# Mutating a minibinder against a thioredoxin family protein

An arginine projects from a helix of the target, a thioredoxin family protein from Actinomycetota, offering a binder both a charged tip and a long aliphatic stem. Here a 78-residue helical minibinder lies across it. The structures and the effects on binding all come from computation, and none has been measured.

Target sequence: MTEAGRPVRVEILARKDCQCRGMARIVVERVIDELDVSADVKVVEITNQAQAKKRGFLGSPSVRVNGLDVEPGTNGSREVTLGDRVYRSERGLQGWPDSRWIRAALVVAQTASSEGDGDGGSSARSSSTSP

Starting binder: SVKGVRRILRLAQDEFRSGVKNAKTGEQALRQLSMFENELLRVYATAPEETKASVMEVIAEFERIAAAKVAADLASRQ

The predicted pose of the binder on its target:
């Protein structure tokens, strides 16, 4: 319980010309502020099909928390695409993830970080074999 | 938080300007405005009192930017 908190990693993957990247960024930042979560937010630009394939890009924009897409049921197989992504929220169709999915993902990430974090984010084999 | 709201406003300014620049029509610019206003009003509702005027100033800026885009689009069609 004595180590510094480890920031949750948030990635916003989008094409440069994405019309909804801005909304994704703002919704992410609002939820982070509301939860008072320590998070590193990065915007990752996807420019071509090779990058999309390499990163498993599901369309623009996508939001991942610690590498996992925030939309429920998408961490299985879905087709890689450079296209615009449409999300079904309670308020209908929109071009960015539902803020409640982002909130849930951040809460899970925060809980996992506090349970498993022993020494400030070391990834060495020794940290995986001992506290 | 005050720092969180100020970060959100800075990012919103950058992203809104980019979104309006990339808009092909005045109608798309108005959709950008509507999306950002709705989200900034959510921010306003829970924002620290000392930041609320700043939120409204940014909304007013976005309204001016969108209005200019609409006017330019209209002029190009007429």
């Amino acid at each position: 319980m004595t180590e510094a908190g480890r920031p949750v990693r948030v990635e916003i993957l989008a094409r440069k010309d994405c019309q909804c990247r801005g909304m994704a960024r703002i919704v992410v930042e609002r939820v982070i502020d509301e939860l008072d979560v320590s998070a590193d937010v990065k915007v990752v630009e996807i420019t071509n099909q090779a990058q999309a394939k390499k990163r498993g890009f599901l369309g623009s924009p996508s939001v991942r928390v610690n590498g996992l897409d925030v939309e429920p049921g998408t961490n299985g197989s879905r087709e890689v695409t450079l296209g615009d992504r449409v999300y079904r929220s309670e308020r209908g169709l929109q071009g960015w993830p539902d803020s409640r999915w982002i909130r849930a993902a951040l809460v899970v990430a925060q809980t996992a970080s506090s349970e498993g974090d022993g020494d400030g984010g070391s990834s060495a084999r020794s940290s995986s074999t001992s506290p | 938080s005050v720092k969180g709201v100020r970060r959100i406003l800075r990012l919103a300014q950058d992203e809104f300007r980019s979104g309006v620049k990339n808009a092909k029509t005045g109608e798309q610019a108005l959709r950008q405005l509507s999306m950002f206003e709705n989200e900034l009003l959510r921010v306003y509702a829970t924002a620290p009192e000392e930041t609320k005027a700043s939120v409204m100033e940014v909304i007013a800026e976005f309204e001016r930017i969108a209005a200019a885009k609409v006017a330019a689009d209209l002029a190009s069609r007429q």

That arginine, Arg30, shares its target helix with Gly22, Met23, Arg25, Ile26, Val27, Glu29, Asp33 and Glu34, while target loops supply Gln19 and Trp96. The binder meets this surface with its N-terminus and first two helices. Every mutation is in the binder, and each mutant is made from and compared with the best design so far.

1. Alanine 12 to valine, in the first helix, ranks worse. Either side chain touches target Ile26, but with valine the binder's Glu15 gives up its salt bridges to target Arg21 and Arg25. The branched residue may disturb its neighbour, at a cost that a new hydrogen bond from binder Thr46 to target Glu34 does not repay.

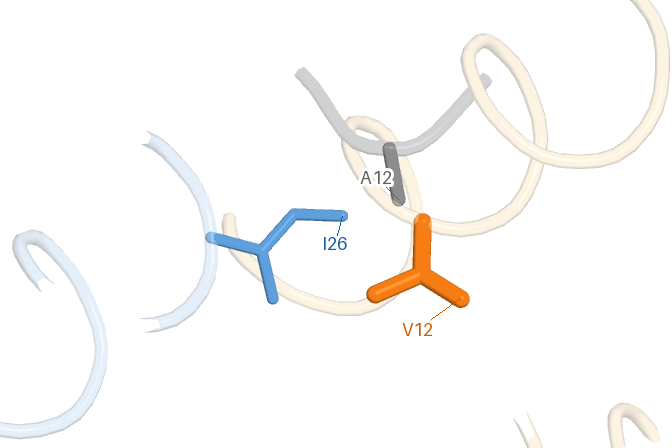
Alanine 12 to valine beside target Ile26, with the old side chain gray, the new one orange and target residues blue. Here and below, any dashes link polar atoms that lie close in one sampled model; the description keeps to bonds found in a majority of the models.

2. Arginine 7 to lysine, isoleucine 8 to phenylalanine and glutamate 15 to arginine together are predicted to bind far worse. Originally Arg7 grazes target Glu29, Ile8 rests on target Glu29 and Arg30, and Glu15 pairs with target Arg21 and Arg25. The mutant cannot be placed reliably. Charge repulsion at position 15 is plausible, though the mutations cannot be separated.

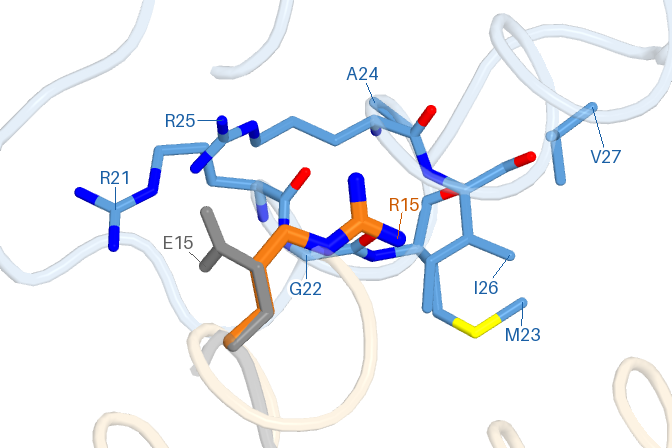
Glutamate 15 to arginine, laid onto the earlier design's pose, with target Arg21 through Val27.

3. Phenylalanine 36 to histidine, in the second helix, is expected to hurt badly. Phenylalanine covers target Gly22 and Met23, whereas histidine reaches only Met23. Binder Leu11 picks up target Arg25 and Ile26, but in this background the smaller, more polar ring may leave too little nonpolar cover near the glycine.

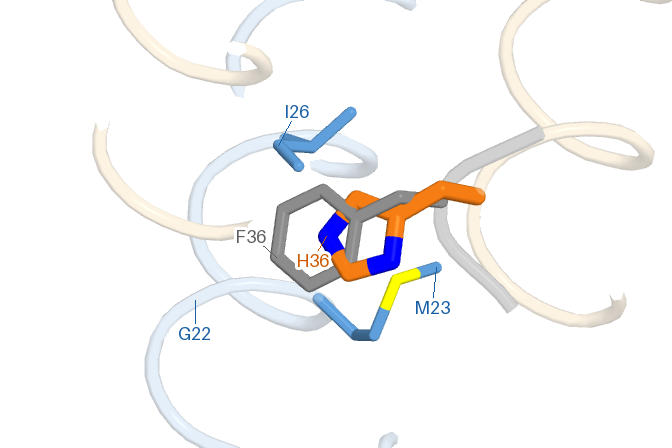
Phenylalanine 36 to histidine, with target Gly22, Met23 and Ile26.

4. Glutamine 32 to asparagine with serine 76 to arginine gives a poorer predicted binder. Gln32 hydrogen-bonds to the side chain and backbone of target Gln19, which the shorter asparagine only brushes, although binder Gln28 gains a hydrogen bond there. Position 76, in the third helix, has no lasting target contact, so lost reach at 32 is the likelier cause.

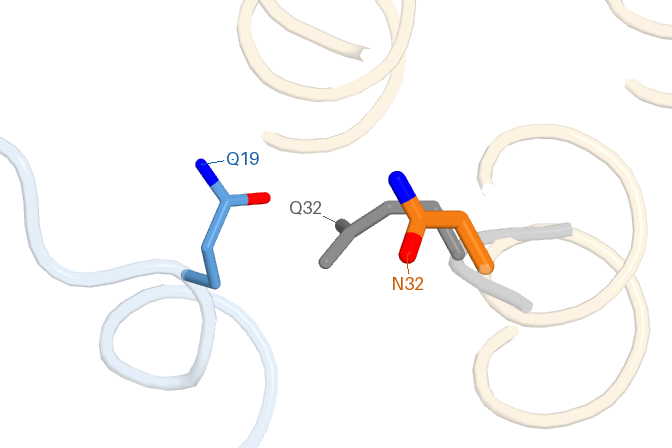
Glutamine 32 to asparagine, with target Gln19.

5. Valine 43 to glutamine is predicted to weaken binding. Both residues lie against target Arg30, while further along the second helix binder Met35 loses target Met23. A compact nonpolar group may suit the arginine's stem better than a flexible amide.

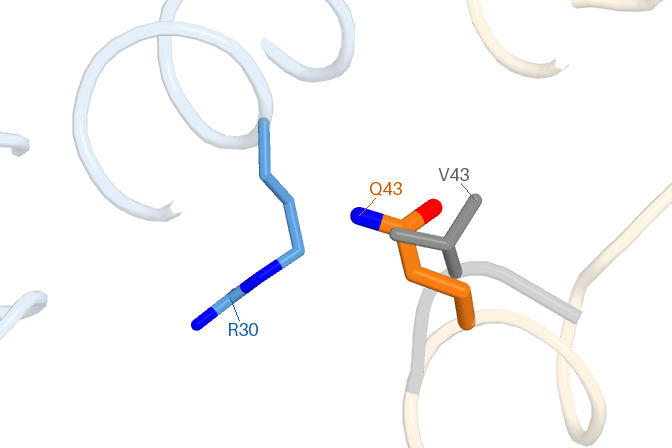
Valine 43 to glutamine, with target Arg30.

6. Valine 5 to lysine, glutamine 32 to threonine and glutamate 39 to tryptophan rank far worse. Glu39 spans target Met23, Ile26, Val27 and Arg30 and forms a salt bridge with the last; tryptophan keeps only Met23 and Ile26. Thr32 lacks the hydrogen bonds to target Gln19, Lys5 loses valine's faint touch on target Asp33, and binder Ser1 no longer hydrogen-bonds to that aspartate. With losses so widespread, no single mutation can be blamed.

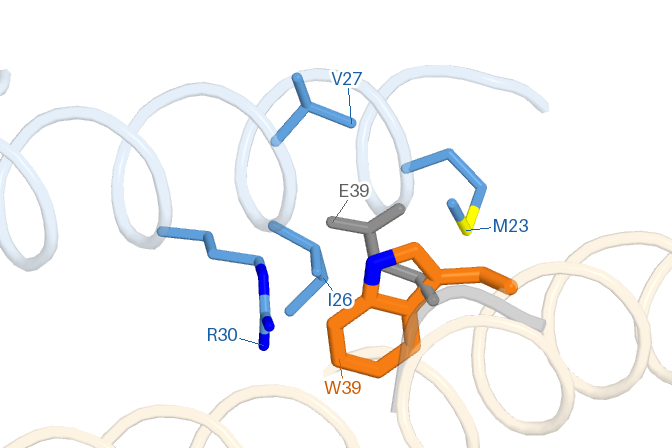
Glutamate 39 to tryptophan, with target Met23, Ile26, Val27 and Arg30.

7. Phenylalanine 36 to asparagine is predicted to bind far worse. The ring that lay over target Gly22 and Met23 is gone, and no dependable model of the complex emerges. A small amide is presumably a poor partner for the methionine.

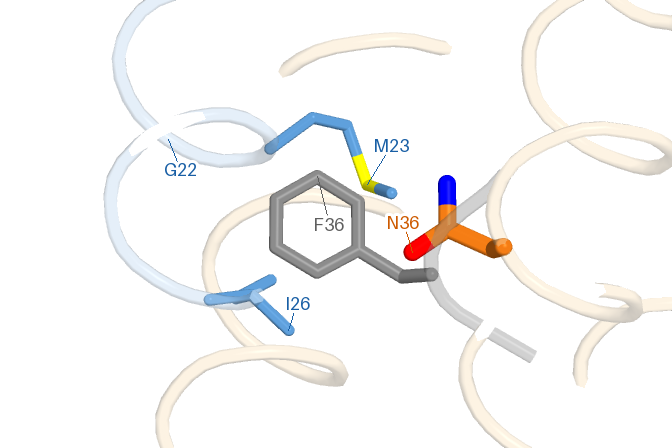
Phenylalanine 36 to asparagine, with target Gly22, Met23 and Ile26.

8. Glutamate 39 to aspartate is expected to hurt greatly. The binder's placement becomes uncertain, so the new contacts cannot be read. Since the charge is unchanged, glutamate's length probably matters in spanning the target from Met23 to Arg30.

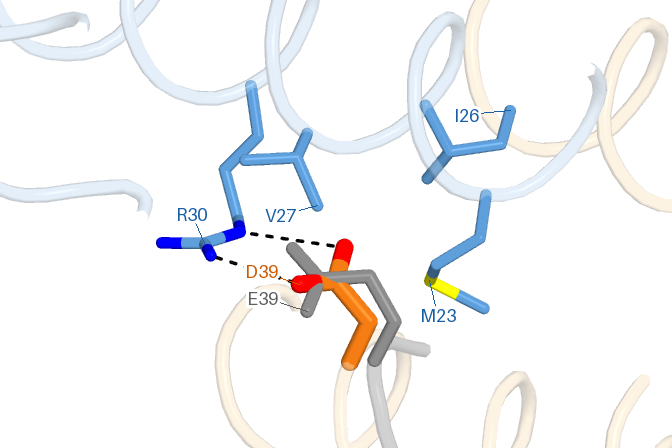
Glutamate 39 to aspartate, with target Met23, Ile26, Val27 and Arg30.

9. Glutamate 15 to aspartate with alanine 53 to lysine ranks worse. Asp15 stays on target Gly22 but forms no salt bridges to target Arg21 and Arg25. Binder Ala12 also leaves target Ile26, and binder Gln32 loses its hydrogen bonds to target Gln19. Position 53 lies off the interface, which points to the shortened acid as the trouble in this setting.

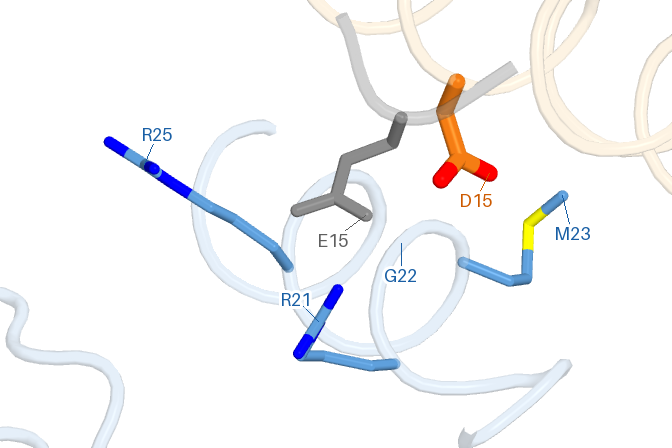
Glutamate 15 to aspartate, with target Arg21, Gly22, Met23 and Arg25.

10. Isoleucine 8 to valine is a poorer predicted binder. Isoleucine reaches from the first helix to target Glu29 and Arg30, and valine only to Glu29. The missing carbon seems to provide useful packing against the arginine.

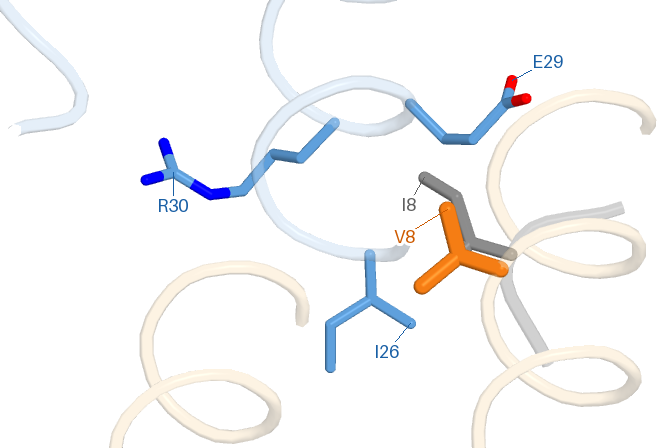
Isoleucine 8 to valine, with target Ile26, Glu29 and Arg30.

11. Arginine 42 to glutamate with valine 43 to isoleucine is predicted to weaken binding. Arg42 leans on target Arg30 despite the like charges of that residue and target Arg91. Glu42 gains a salt bridge to Arg91 but leaves Arg30, which Ile43 still touches, and binder Glu39 loses target Val27. Lost packing may outweigh the better charge match, though either mutation could be responsible.

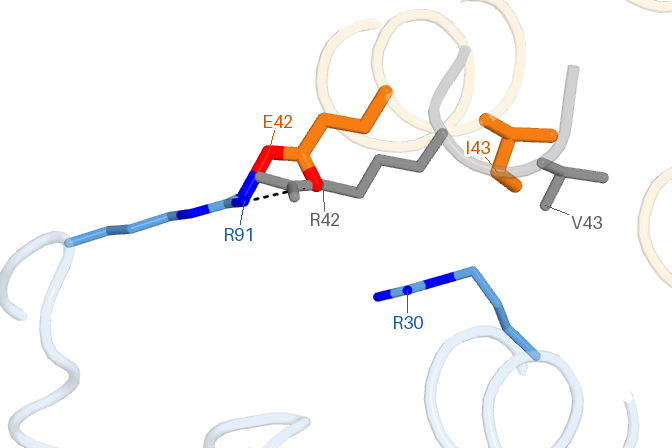
Arginine 42 to glutamate and valine 43 to isoleucine, with target Arg30 and Arg91.

12. Alanine 12 to valine with glutamate 15 to asparagine ranks far worse. Val12 keeps target Ile26, and neutral Asn15 touches target Gly22 and Ile26 without glutamate's salt bridges. Binder Gln32 loses its hydrogen bonds to target Gln19, and binder Phe36 slips off Gly22, suggesting that this whole end of the interface loosens.

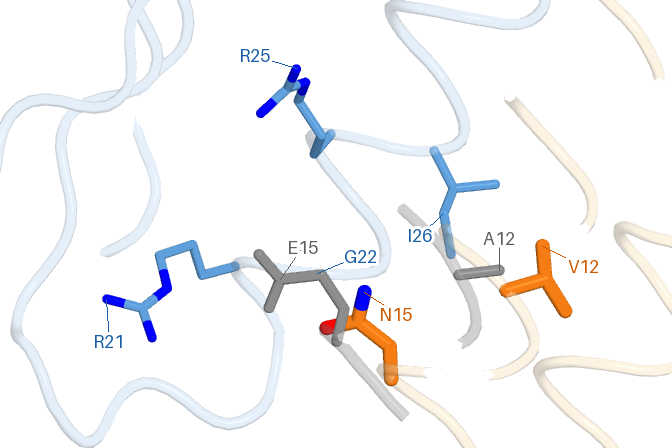
Glutamate 15 to asparagine and alanine 12 to valine, with target Arg21, Gly22, Arg25 and Ile26.

13. Glycine 19 to leucine is predicted to strengthen binding. The binder's glycine scarcely reaches the target's Gln19, whereas leucine settles against it and should also favor the first helix's fold. These gains apparently outweigh binder Ala12 leaving target Ile26, and binder Glu15 losing its bridge to target Arg21 and its packing with target Arg25. Leu19 is carried forward.

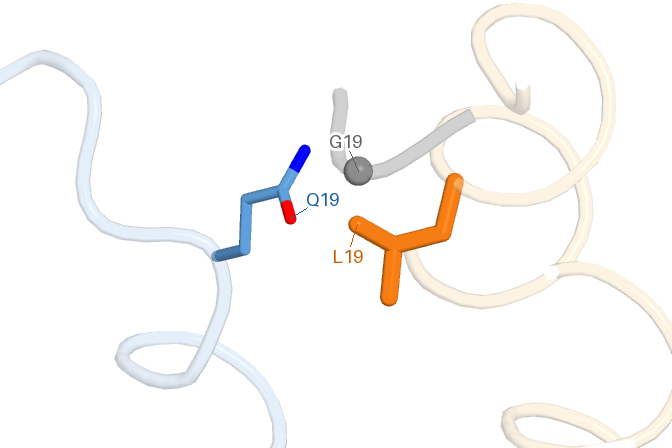
Binder glycine 19 to leucine, with target Gln19.

14. Serine 1 to threonine, at the N-terminus, is predicted to bind far worse. Threonine keeps serine's hydrogen bonds to target Asp33 and adds some packing there. The contacts do not explain this result.

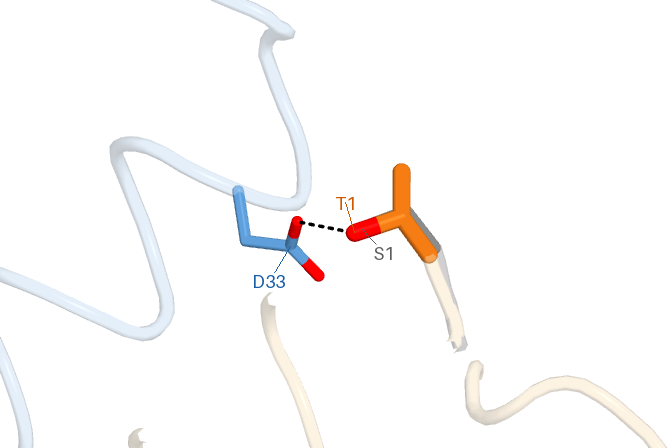
Serine 1 to threonine, with target Asp33.

15. Glutamate 39 to aspartate, now alongside Leu19, ranks far worse. Aspartate retains target Met23 and the salt bridge to target Arg30 but misses target Val27. Charge pairing alone appears insufficient without glutamate's extra methylene.

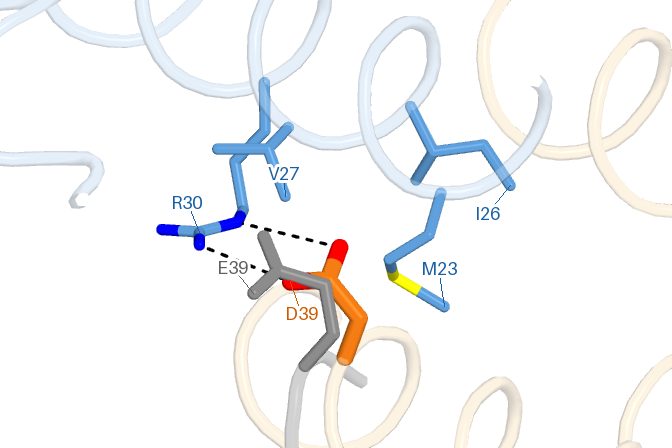
Glutamate 39 to aspartate, with target Met23, Ile26, Val27 and Arg30.

16. Glutamate 15 to aspartate with phenylalanine 36 to histidine gives a better predicted binder. Position 15 touches only target Gly22 before and after, so with Leu19 present, shortening it sacrifices no salt bridge. His36 keeps target Met23 and gives up target Ile26, while binder Leu11 gains target Arg25 and binder Met35 gains Met23. Both mutations appeared in poorer mutants earlier, and either Leu19 or their pairing could account for the reversal. Both join the best design so far.

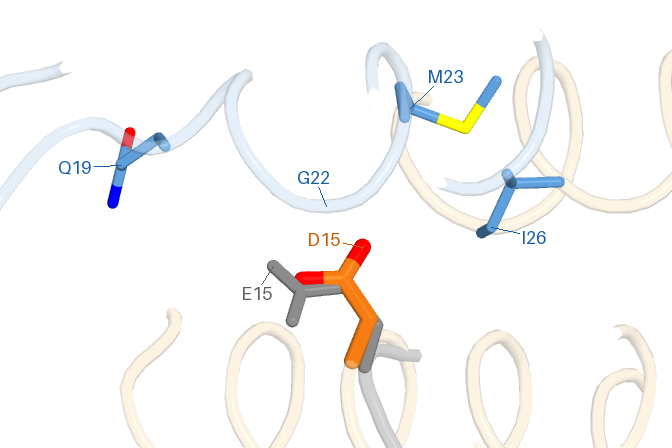
Glutamate 15 to aspartate, with target Gln19, Gly22, Met23 and Ile26.

17. Leucine 11 to arginine is expected to hurt severely. Leucine lies against target Arg25 and Glu29, and the mutant has no trustworthy bound position. Arginine could in principle pair with the glutamate, but lost nonpolar packing and repulsion from Arg25 may dominate.

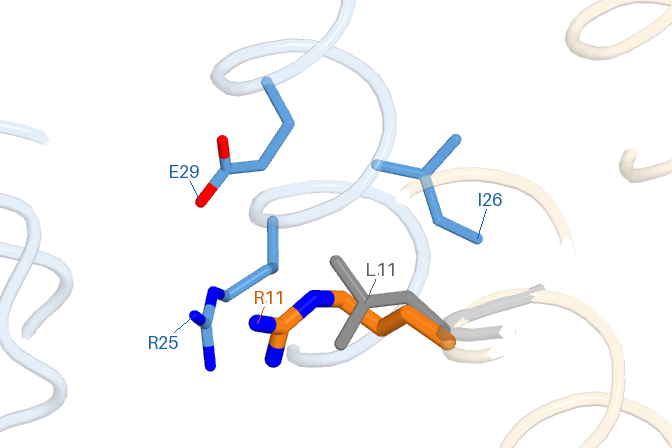
Leucine 11 to arginine, laid onto the earlier design's pose, with target Arg25, Ile26 and Glu29.

18. Methionine 35 to serine, glutamate 37 to lysine and alanine 68 to lysine are predicted to bind better. Serine keeps methionine's contacts with target Met23 and Trp96, and positions 37 and 68 have no persistent target contact before or after. Binder Glu39 gains packing against target Arg30, and binder Arg42 is no longer near the like charge of target Arg91. Those shifts may help, but no one mutation can take the credit. All three are kept.

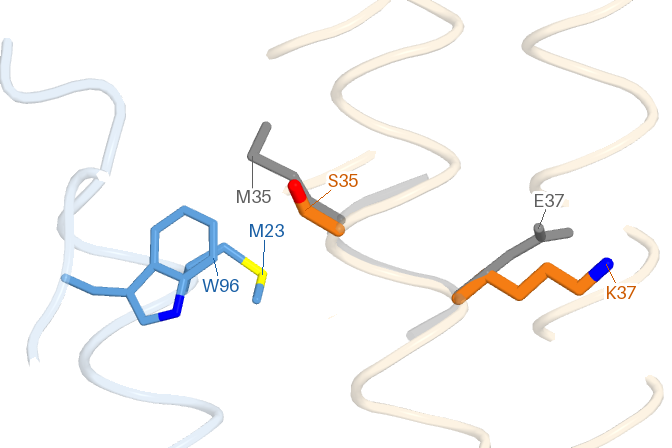
Methionine 35 to serine and glutamate 37 to lysine, with target Met23 and Trp96.

19. Isoleucine 8 to tyrosine with histidine 36 to tryptophan ranks far worse. Ile8 sits on target Glu29 and Arg30, and His36 on target Met23, but the mutant cannot be positioned with confidence. Either larger ring might crowd the target helix.

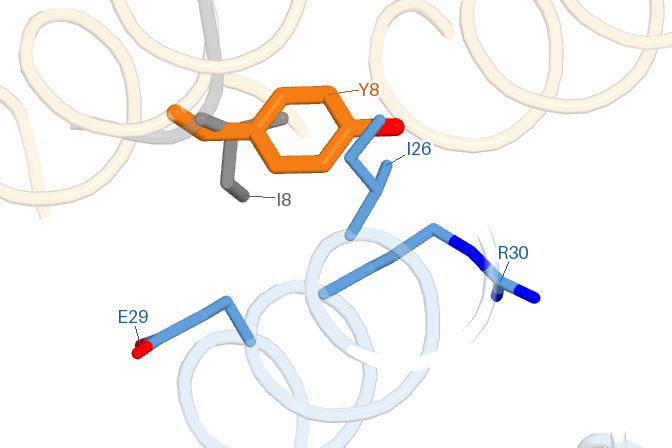
Isoleucine 8 to tyrosine, laid onto the earlier design's pose, with target Ile26, Glu29 and Arg30.

The best design overall is mutant 18, carrying Asp15, Leu19, Ser35, His36, Lys37 and Lys68. It ranks far better than the start, and its interface is modelled with confidence.

Final binder: SVKGVRRILRLAQDDFRSLVKNAKTGEQALRQLSSHKNELLRVYATAPEETKASVMEVIAEFERIAAKKVAADLASRQ

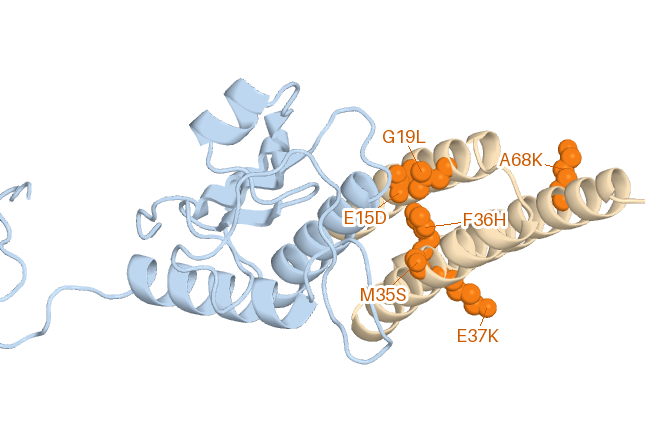
The whole final complex, with the target pale blue, the binder pale orange and side chains that differ from the start as orange spheres.

Against this target, the predictions favor a binder that surrounds target Arg30 with closely fitted side chains. Glutamate at binder position 39 is central, pairing with the arginine while reaching target Met23, Ile26 and Val27. Around it they favor isoleucine at 8 and valine at 43, with binder Arg42 tolerated despite its charge. Leucine at 11 suits target Arg25, and serine at 1 is preferred to threonine against target Asp33.

At the other end of the site, they favor leucine at binder position 19 against target Gln19. With it in place, aspartate at 15 over target Gly22 and histidine at 36 on target Met23 do well as a pair, and serine at 35 suffices beside target Met23 and Trp96. Without it, glutamate at 15 and phenylalanine at 36 fare better. The predictions disfavor shortening positions 8 or 39, valine at 12, arginine at 11, and amides at 36 or 43. Larger aromatics at 8, 36 and 39 and shorter residues at 32 also look unfavorable, though these appear only in combination with other mutations.